# A nanobody against ribosome-binding factor A

Our target is ribosome-binding factor A from Pseudomonadota, a bacterial protein that helps the small ribosomal subunit mature. The site we are looking at spans several strands, the helices beside them and the loop at the start of the chain.

Here is the target sequence: MDYENTSKPLTQRQLKAGENLKKIIANIFIKDQIVLPDISTRNITITEVRVSPDLRHAIVYFIPLSGDKSEIAFKTLNQFSYEVKKRVKSSWSAKFLPDLRFVLDKSFDYAENIEKLISTNLEPK

And here is the starting nanobody: QLQLVESGGGLVQAGGSMRLSCAASRNIKDNDMGWHRQAPGKQRELVAKIDFFGTDYADSVKGRFTISRDNTKNTVYLQMNSLKVEDTAVYYCAAYDYLDQKLYWGQGTQVTVSS

Here is the predicted structure of the unmutated complex.
Amino acid sequence: MDYENTSKPLTQRQLKAGENLKKIIANIFIKDQIVLPDISTRNITITEVRVSPDLRHAIVYFIPLSGDKSEIAFKTLNQFSYEVKKRVKSSWSAKFLPDLRFVLDKSFDYAENIEKLISTNLEPK
Amino acid sequence: QLQLVESGGGLVQAGGSMRLSCAASRNIKDNDMGWHRQAPGKQRELVAKIDFFGTDYADSVKGRFTISRDNTKNTVYLQMNSLKVEDTAVYYCAAYDYLDQKLYWGQGTQVTVSS
């Protein structure tokens, strides 16, 4: 057991609910379907969603486009998590809509990801 | 920045009960909280944790120990029942902060179970 998101293996129901929720939240963010103070949701990438066994709670892993925006994004997303949940409800077809907690994805390598984006646009690998 | 202070430890006879408390210096609603213990000559081990999804316990304490929290008091508890001599250790409160991704520790409280 540990303090992070890896204390137990996920069931197929949890995995499918997580993938569906990830797609919906990512779409809301990319299309500016919710406006939050001090951040632009277009600059936030949803990397993973893990749903509790009873499907009532979800941890939403994200990275901001710029690492120096991590603290403000973390605070704002969690302060307004209910507003994000309300927007998800209009696209959510299942019986239960989980409560959301947003967590920075520390497993993501900003330097490697930025290098890939620059390489695609500026020079070959 | 996050300070944790344990209390409630002491001497107890085997079979007895004890409740530990951990007071935090600020709001811990969004933190994962846990209790660890370290017996003499042994490595510190996680005993119980409470996070966004719920609670989890080490196999050695399941059914005997209960972790709980009161977010209005910024306090985490460990109720320890059916205590065994093997439960003798220094017990530490820990908090994991997802923003800075650090584990914060209290100073510990001694629990001694006599036969």

Numbering runs sequentially along each chain, without an antibody scheme. All the structures and effects come from computation, and none from experiment. Each mutant is made from the running best and compared with it.

## CDR3 and the surfaces around it

We begin with Q101H, whose predicted binding is stronger than that of the starting design. In CDR3, the glutamine rests against target K106. Histidine keeps that contact and adds a hydrogen bond to the backbone of target L104, which may be what helps. Binder K49 loses touch with target M1, but we carry H101 forward.

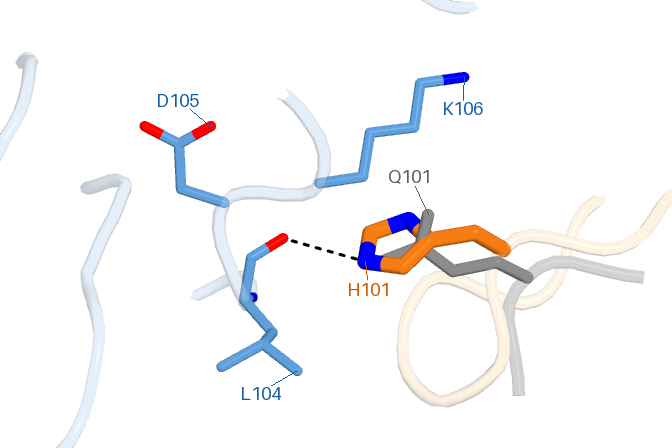
Q101H is shown beside target L104, D105 and K106, with the old side chain gray, the new one orange and target residues blue. The close-ups each come from a single predicted structure, whose polar contacts are dashed; some don't hold up in repeat predictions, and the text doesn't count them.

The L99D mutant is expected to leave the nanobody far less able to bind. This CDR3 leucine lies against E71 and F74 on a target helix, and with aspartate the complex cannot be modelled reliably. A negative charge probably sits poorly beside a glutamate and an aromatic ring. We keep L99.

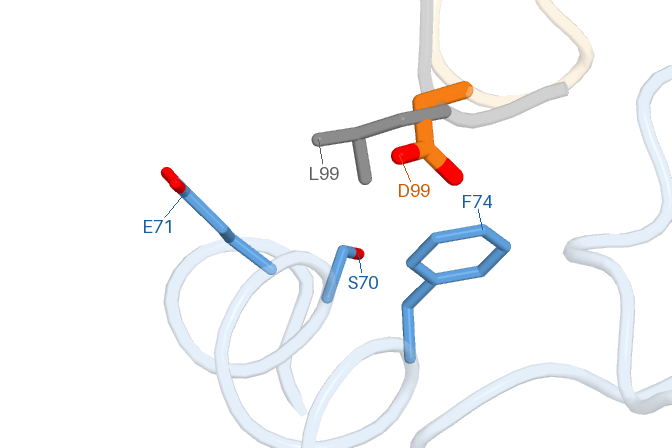
L99D is laid onto the earlier pose, near target S70, E71 and F74.

Next door, Y98A is predicted to bind far less avidly than the running best. The tyrosine touches target E4, F74 and V103, linking loop, helix and strand. The mutant has no dependable placement, and I suspect alanine is too short to fill that space. Tyrosine stays.

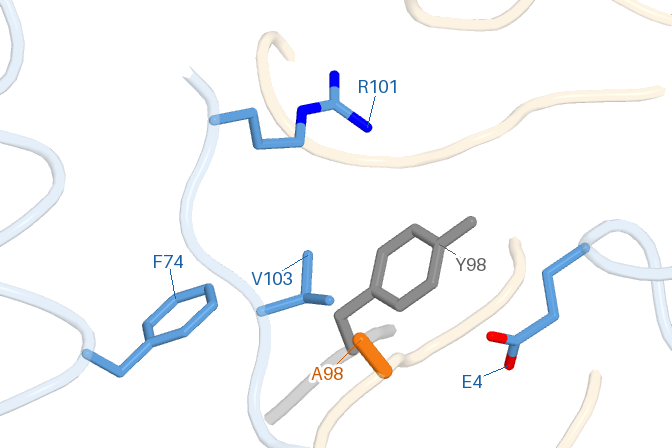
Y98A is laid onto the earlier pose, among target E4, F74, R101 and V103.

With L103I, computed binding is weaker than that of the running best. This CDR3 leucine leans on target Y3. Isoleucine is similarly hydrophobic but branches closer to the backbone, so shape may matter, although the mutant's position is too uncertain to tell us. We retain leucine.

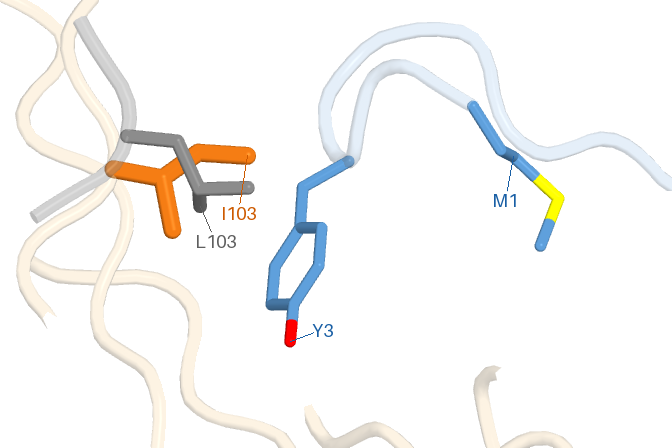
L103I appears with target M1 and Y3.

The H101W mutant is predicted to leave the binder less able to hold the target. Histidine touches target K106 and hydrogen bonds to the L104 backbone, while tryptophan yields no trustworthy arrangement. Its double ring may be too bulky for this spot, so H101 remains.

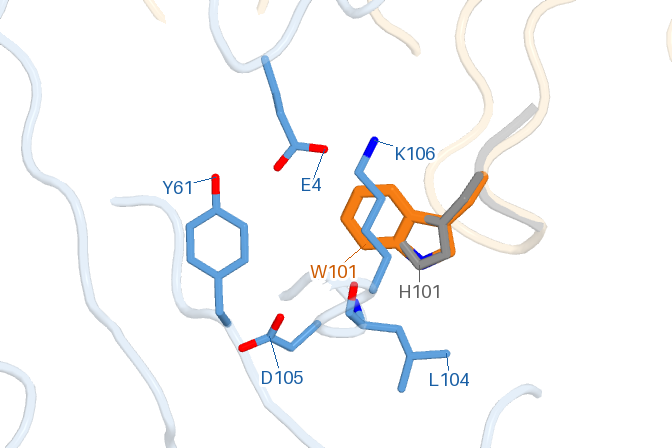
H101W is overlaid on the earlier pose, with target residues including L104, D105 and K106.

## CDR1 and target R101

Moving to CDR1, we expect D32Y to bind much less avidly than the running best. The aspartate contacts target Y3 and forms a salt bridge with target R101. Tyrosine removes the charge and adds bulk. Either could hurt, and without a reliable structure we cannot separate them. We keep D32.

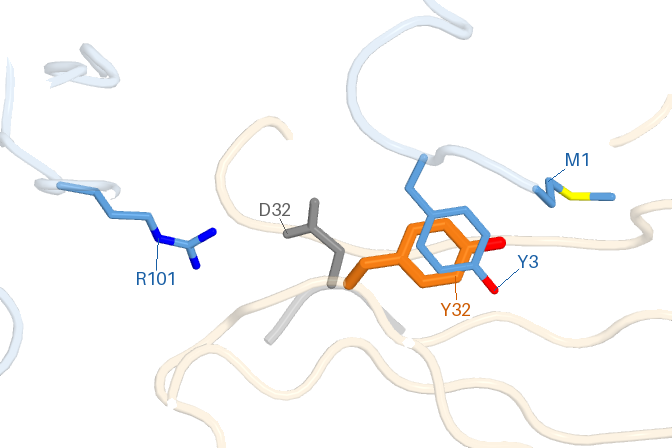
D32Y is laid onto the earlier pose, beside target M1, Y3 and R101.

For D30Y, predicted binding is much stronger than that of the running best. This aspartate only grazes target N78 and R101, whereas tyrosine settles against both and reaches target F74. Elsewhere, binder F53 picks up target A58, and binder D32 loses its salt bridge to R101.

The ring plausibly covers surface that the short aspartate leaves open. Notice that the same substitution, two positions apart, gives opposite results. Y30 joins the running best.

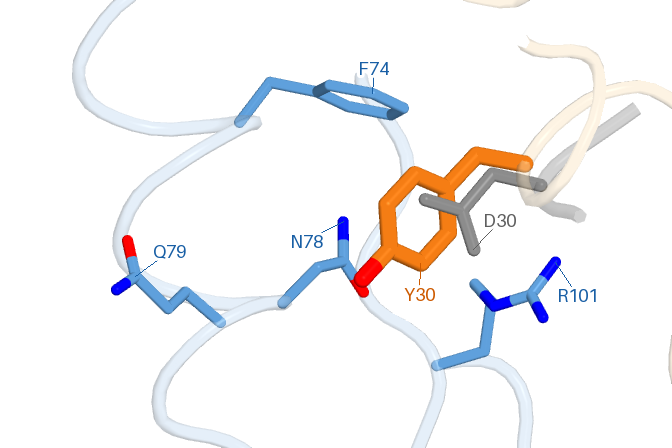
D30Y is shown with target F74, N78, Q79 and R101.

The K29E mutant is predicted to leave the nanobody better able to bind. Both lysine and glutamate make only glancing contact with target R101, so local packing doesn't explain the gain. Reversing the charge near that arginine may help, as may a new salt bridge between binder D56 and target K8. We carry E29 forward.

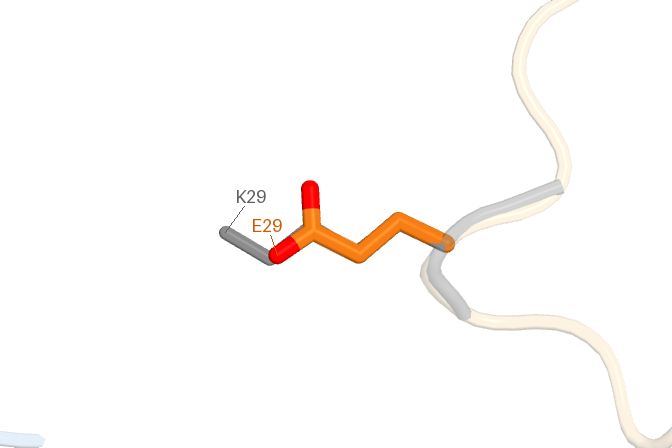
K29E is shown with no target residue near enough to draw.

## Across the three CDR loops

On this updated background, Y98A is expected to bind far less avidly than the running best. The CDR3 tyrosine still meets target E4, F74 and V103, and alanine again leaves the docking unresolved. The CDR1 changes apparently cannot make up for removing this ring, so we set the mutant aside.

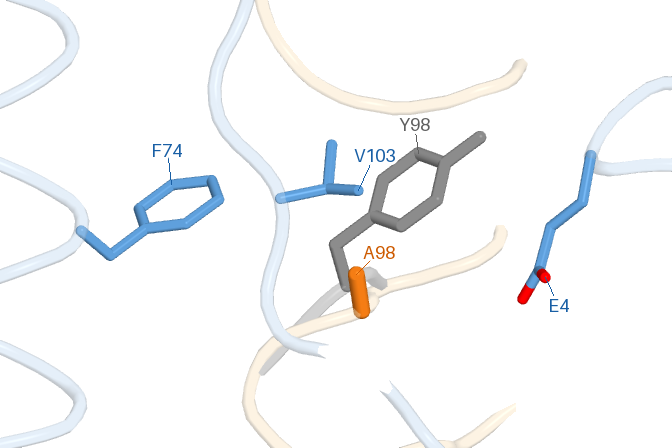
Y98A is overlaid on the earlier pose, next to target E4, F74 and V103.

With M33G in CDR1, modelled binding is far weaker than that of the running best. Methionine and glycine alike hardly reach target Y3. Elsewhere, binder Y30 gains a backbone hydrogen bond to target R101, but framework L46 loses target Y3 and binder D56 loses its salt bridge to target K8. My inference is that methionine supports the nanobody's own shape, which glycine loosens. M33 stays.

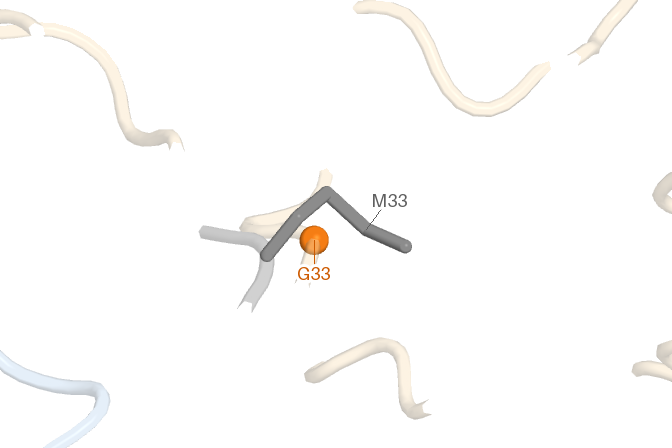
M33G is shown without target residues, since none is close enough.

The F52E mutant is predicted to leave the binder much less able to engage the target. This CDR2 phenylalanine lies across the target's strands, at H57, A58, D99, L100 and R101. Glutamate gives no convincing complex. You might expect it to pair with R101, but D99 is nearby too, and losing the broad ring probably costs a great deal. We keep F52.

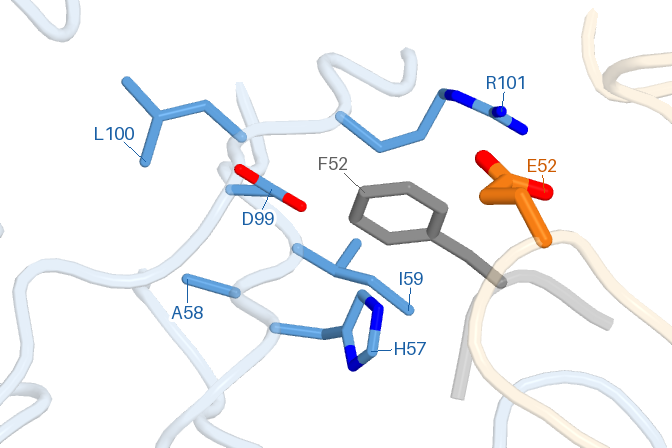
F52E is laid onto the earlier pose, against target H57, A58, I59, D99, L100 and R101.

Back in CDR3, Y98H is expected to bind more avidly than the running best. Histidine keeps the tyrosine's contacts with target F74 and V103 but gives up E4, while binder D32 comes away from target Y3. Those losses don't explain an improvement. Taken with alanine, though, the result suggests that this position needs enough side chain to reach F74 and V103, and that a smaller ring suffices. We adopt H98.

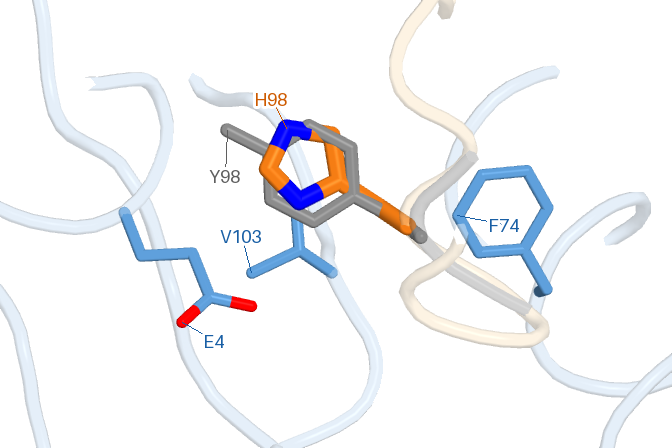
Y98H appears beside target E4, F74 and V103.

## CDR2 on the target's strands

For F53T, predicted binding is on par with that of the running best. Phenylalanine covers target R50, V51, S52, H57, A58 and I59, while threonine reaches only S52, A58 and I59. Binder H98 also loses target F74.

In exchange, binder E29 forms a salt bridge with target R101, and binder K49 touches target Y3 and hydrogen bonds to the N5 backbone. These gains may offset the lost packing. With no clear advantage, we stay with F53.

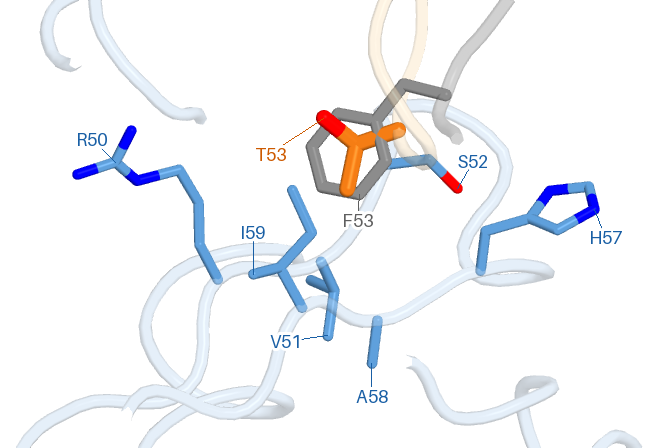
F53T is shown with target R50, V51, S52, H57, A58 and I59.

Tried with H98 in place, F52E is expected to leave the nanobody far less able to bind. The phenylalanine now touches target I59 along with its earlier partners, and the glutamate mutant again cannot be placed with confidence. The repeat supports the idea that this patch prefers a large nonpolar group. F52 remains.

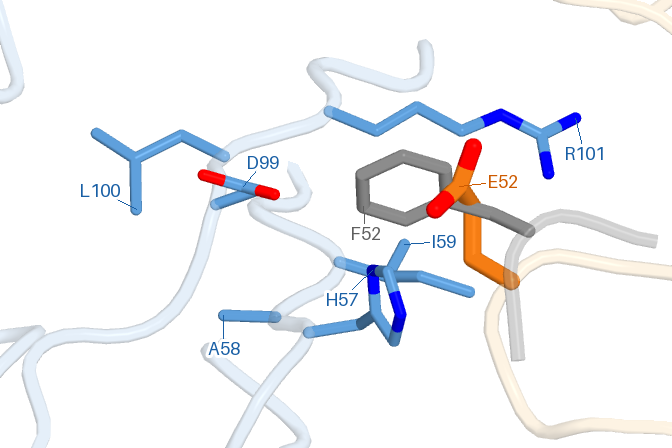
F52E appears among target H57, A58, I59, D99, L100 and R101.

## CDR3 and the two ends of the target chain

The H101Y mutant is predicted to bind about as well as the running best. By now histidine rests on target L104 and K106, and hydrogen bonds to the L104 backbone and to D109. Tyrosine keeps only K106, but binder K49 and D51 gain hydrogen bonds to target N5. Histidine's bonds therefore seem replaceable, perhaps because others compensate. We keep H101.

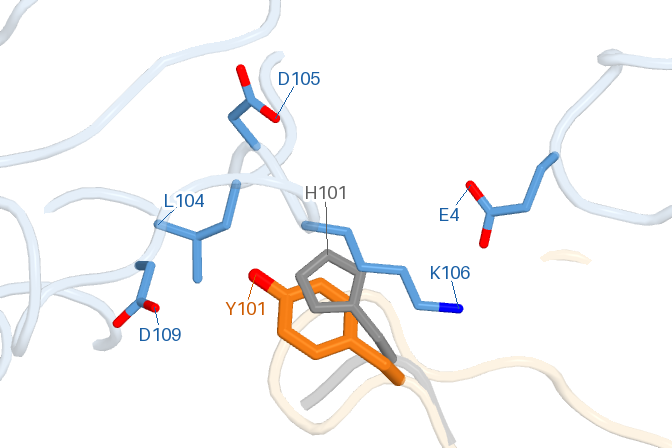
H101Y is shown near target E4, L104, D105, K106 and D109.

With Y96A, computed binding is much weaker than that of the running best. This CDR3 tyrosine lies against target Y3 and E4 and hydrogen bonds to E4, whereas alanine makes no lasting contact. Binder L46 and K49 also lose target M1, and K49 loses its hydrogen bond to the target's D2 backbone. Tyrosine appears to hold that whole opening loop in place, and we retain it.

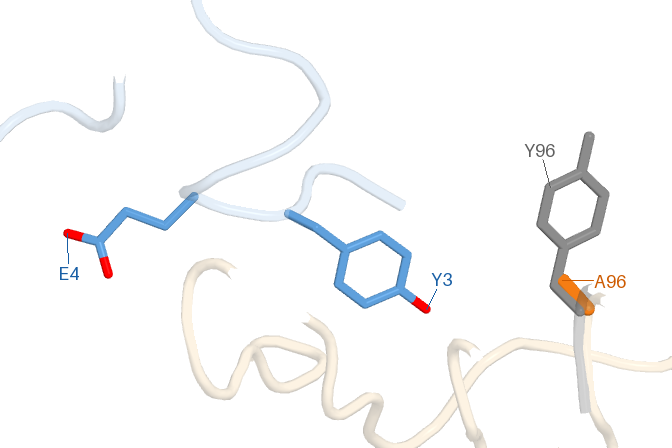
Y96A appears with target Y3 and E4.

## What this target wants from a binder

The overall best design carries K29E/D30Y/Y98H/Q101H. It is predicted to bind far better than the starting nanobody, and its interface is modelled with confidence.

Here is its sequence: QLQLVESGGGLVQAGGSMRLSCAASRNIEYNDMGWHRQAPGKQRELVAKIDFFGTDYADSVKGRFTISRDNTKNTVYLQMNSLKVEDTAVYYCAAYDHLDHKLYWGQGTQVTVSS

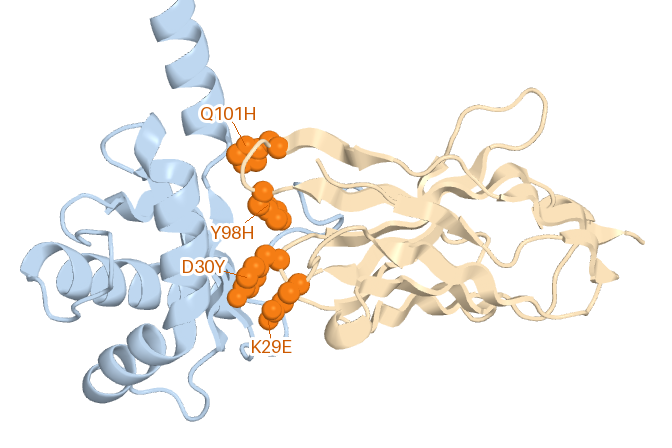
The whole final complex is shown with the target pale blue, the binder pale orange and the changed side chains as orange spheres.

Around target F74, the predictions favor rings and hydrophobic packing: tyrosine at binder position 30, histidine ahead of tyrosine at 98, and leucine at 99. On the strands they favor phenylalanine at binder position 52, while 53 also accepts threonine. Near target R101, they prefer glutamate to lysine at binder position 29. Beside target K106, binder position 101 does about equally well with histidine or tyrosine.

The target's opening loop calls for binder Y96, which supplies both a ring and a hydrogen bond, and for leucine at 103. Binder H36, L46, K49 and D56 line that loop too, although no mutant tests them.

Finally, the predictions argue against acidic replacements at binder positions 52 and 99, alanine at 96 or 98, tyrosine at 32, tryptophan at 101 and isoleucine at 103. They also favor methionine over glycine at 33, a reminder that a residue can matter while scarcely meeting the target.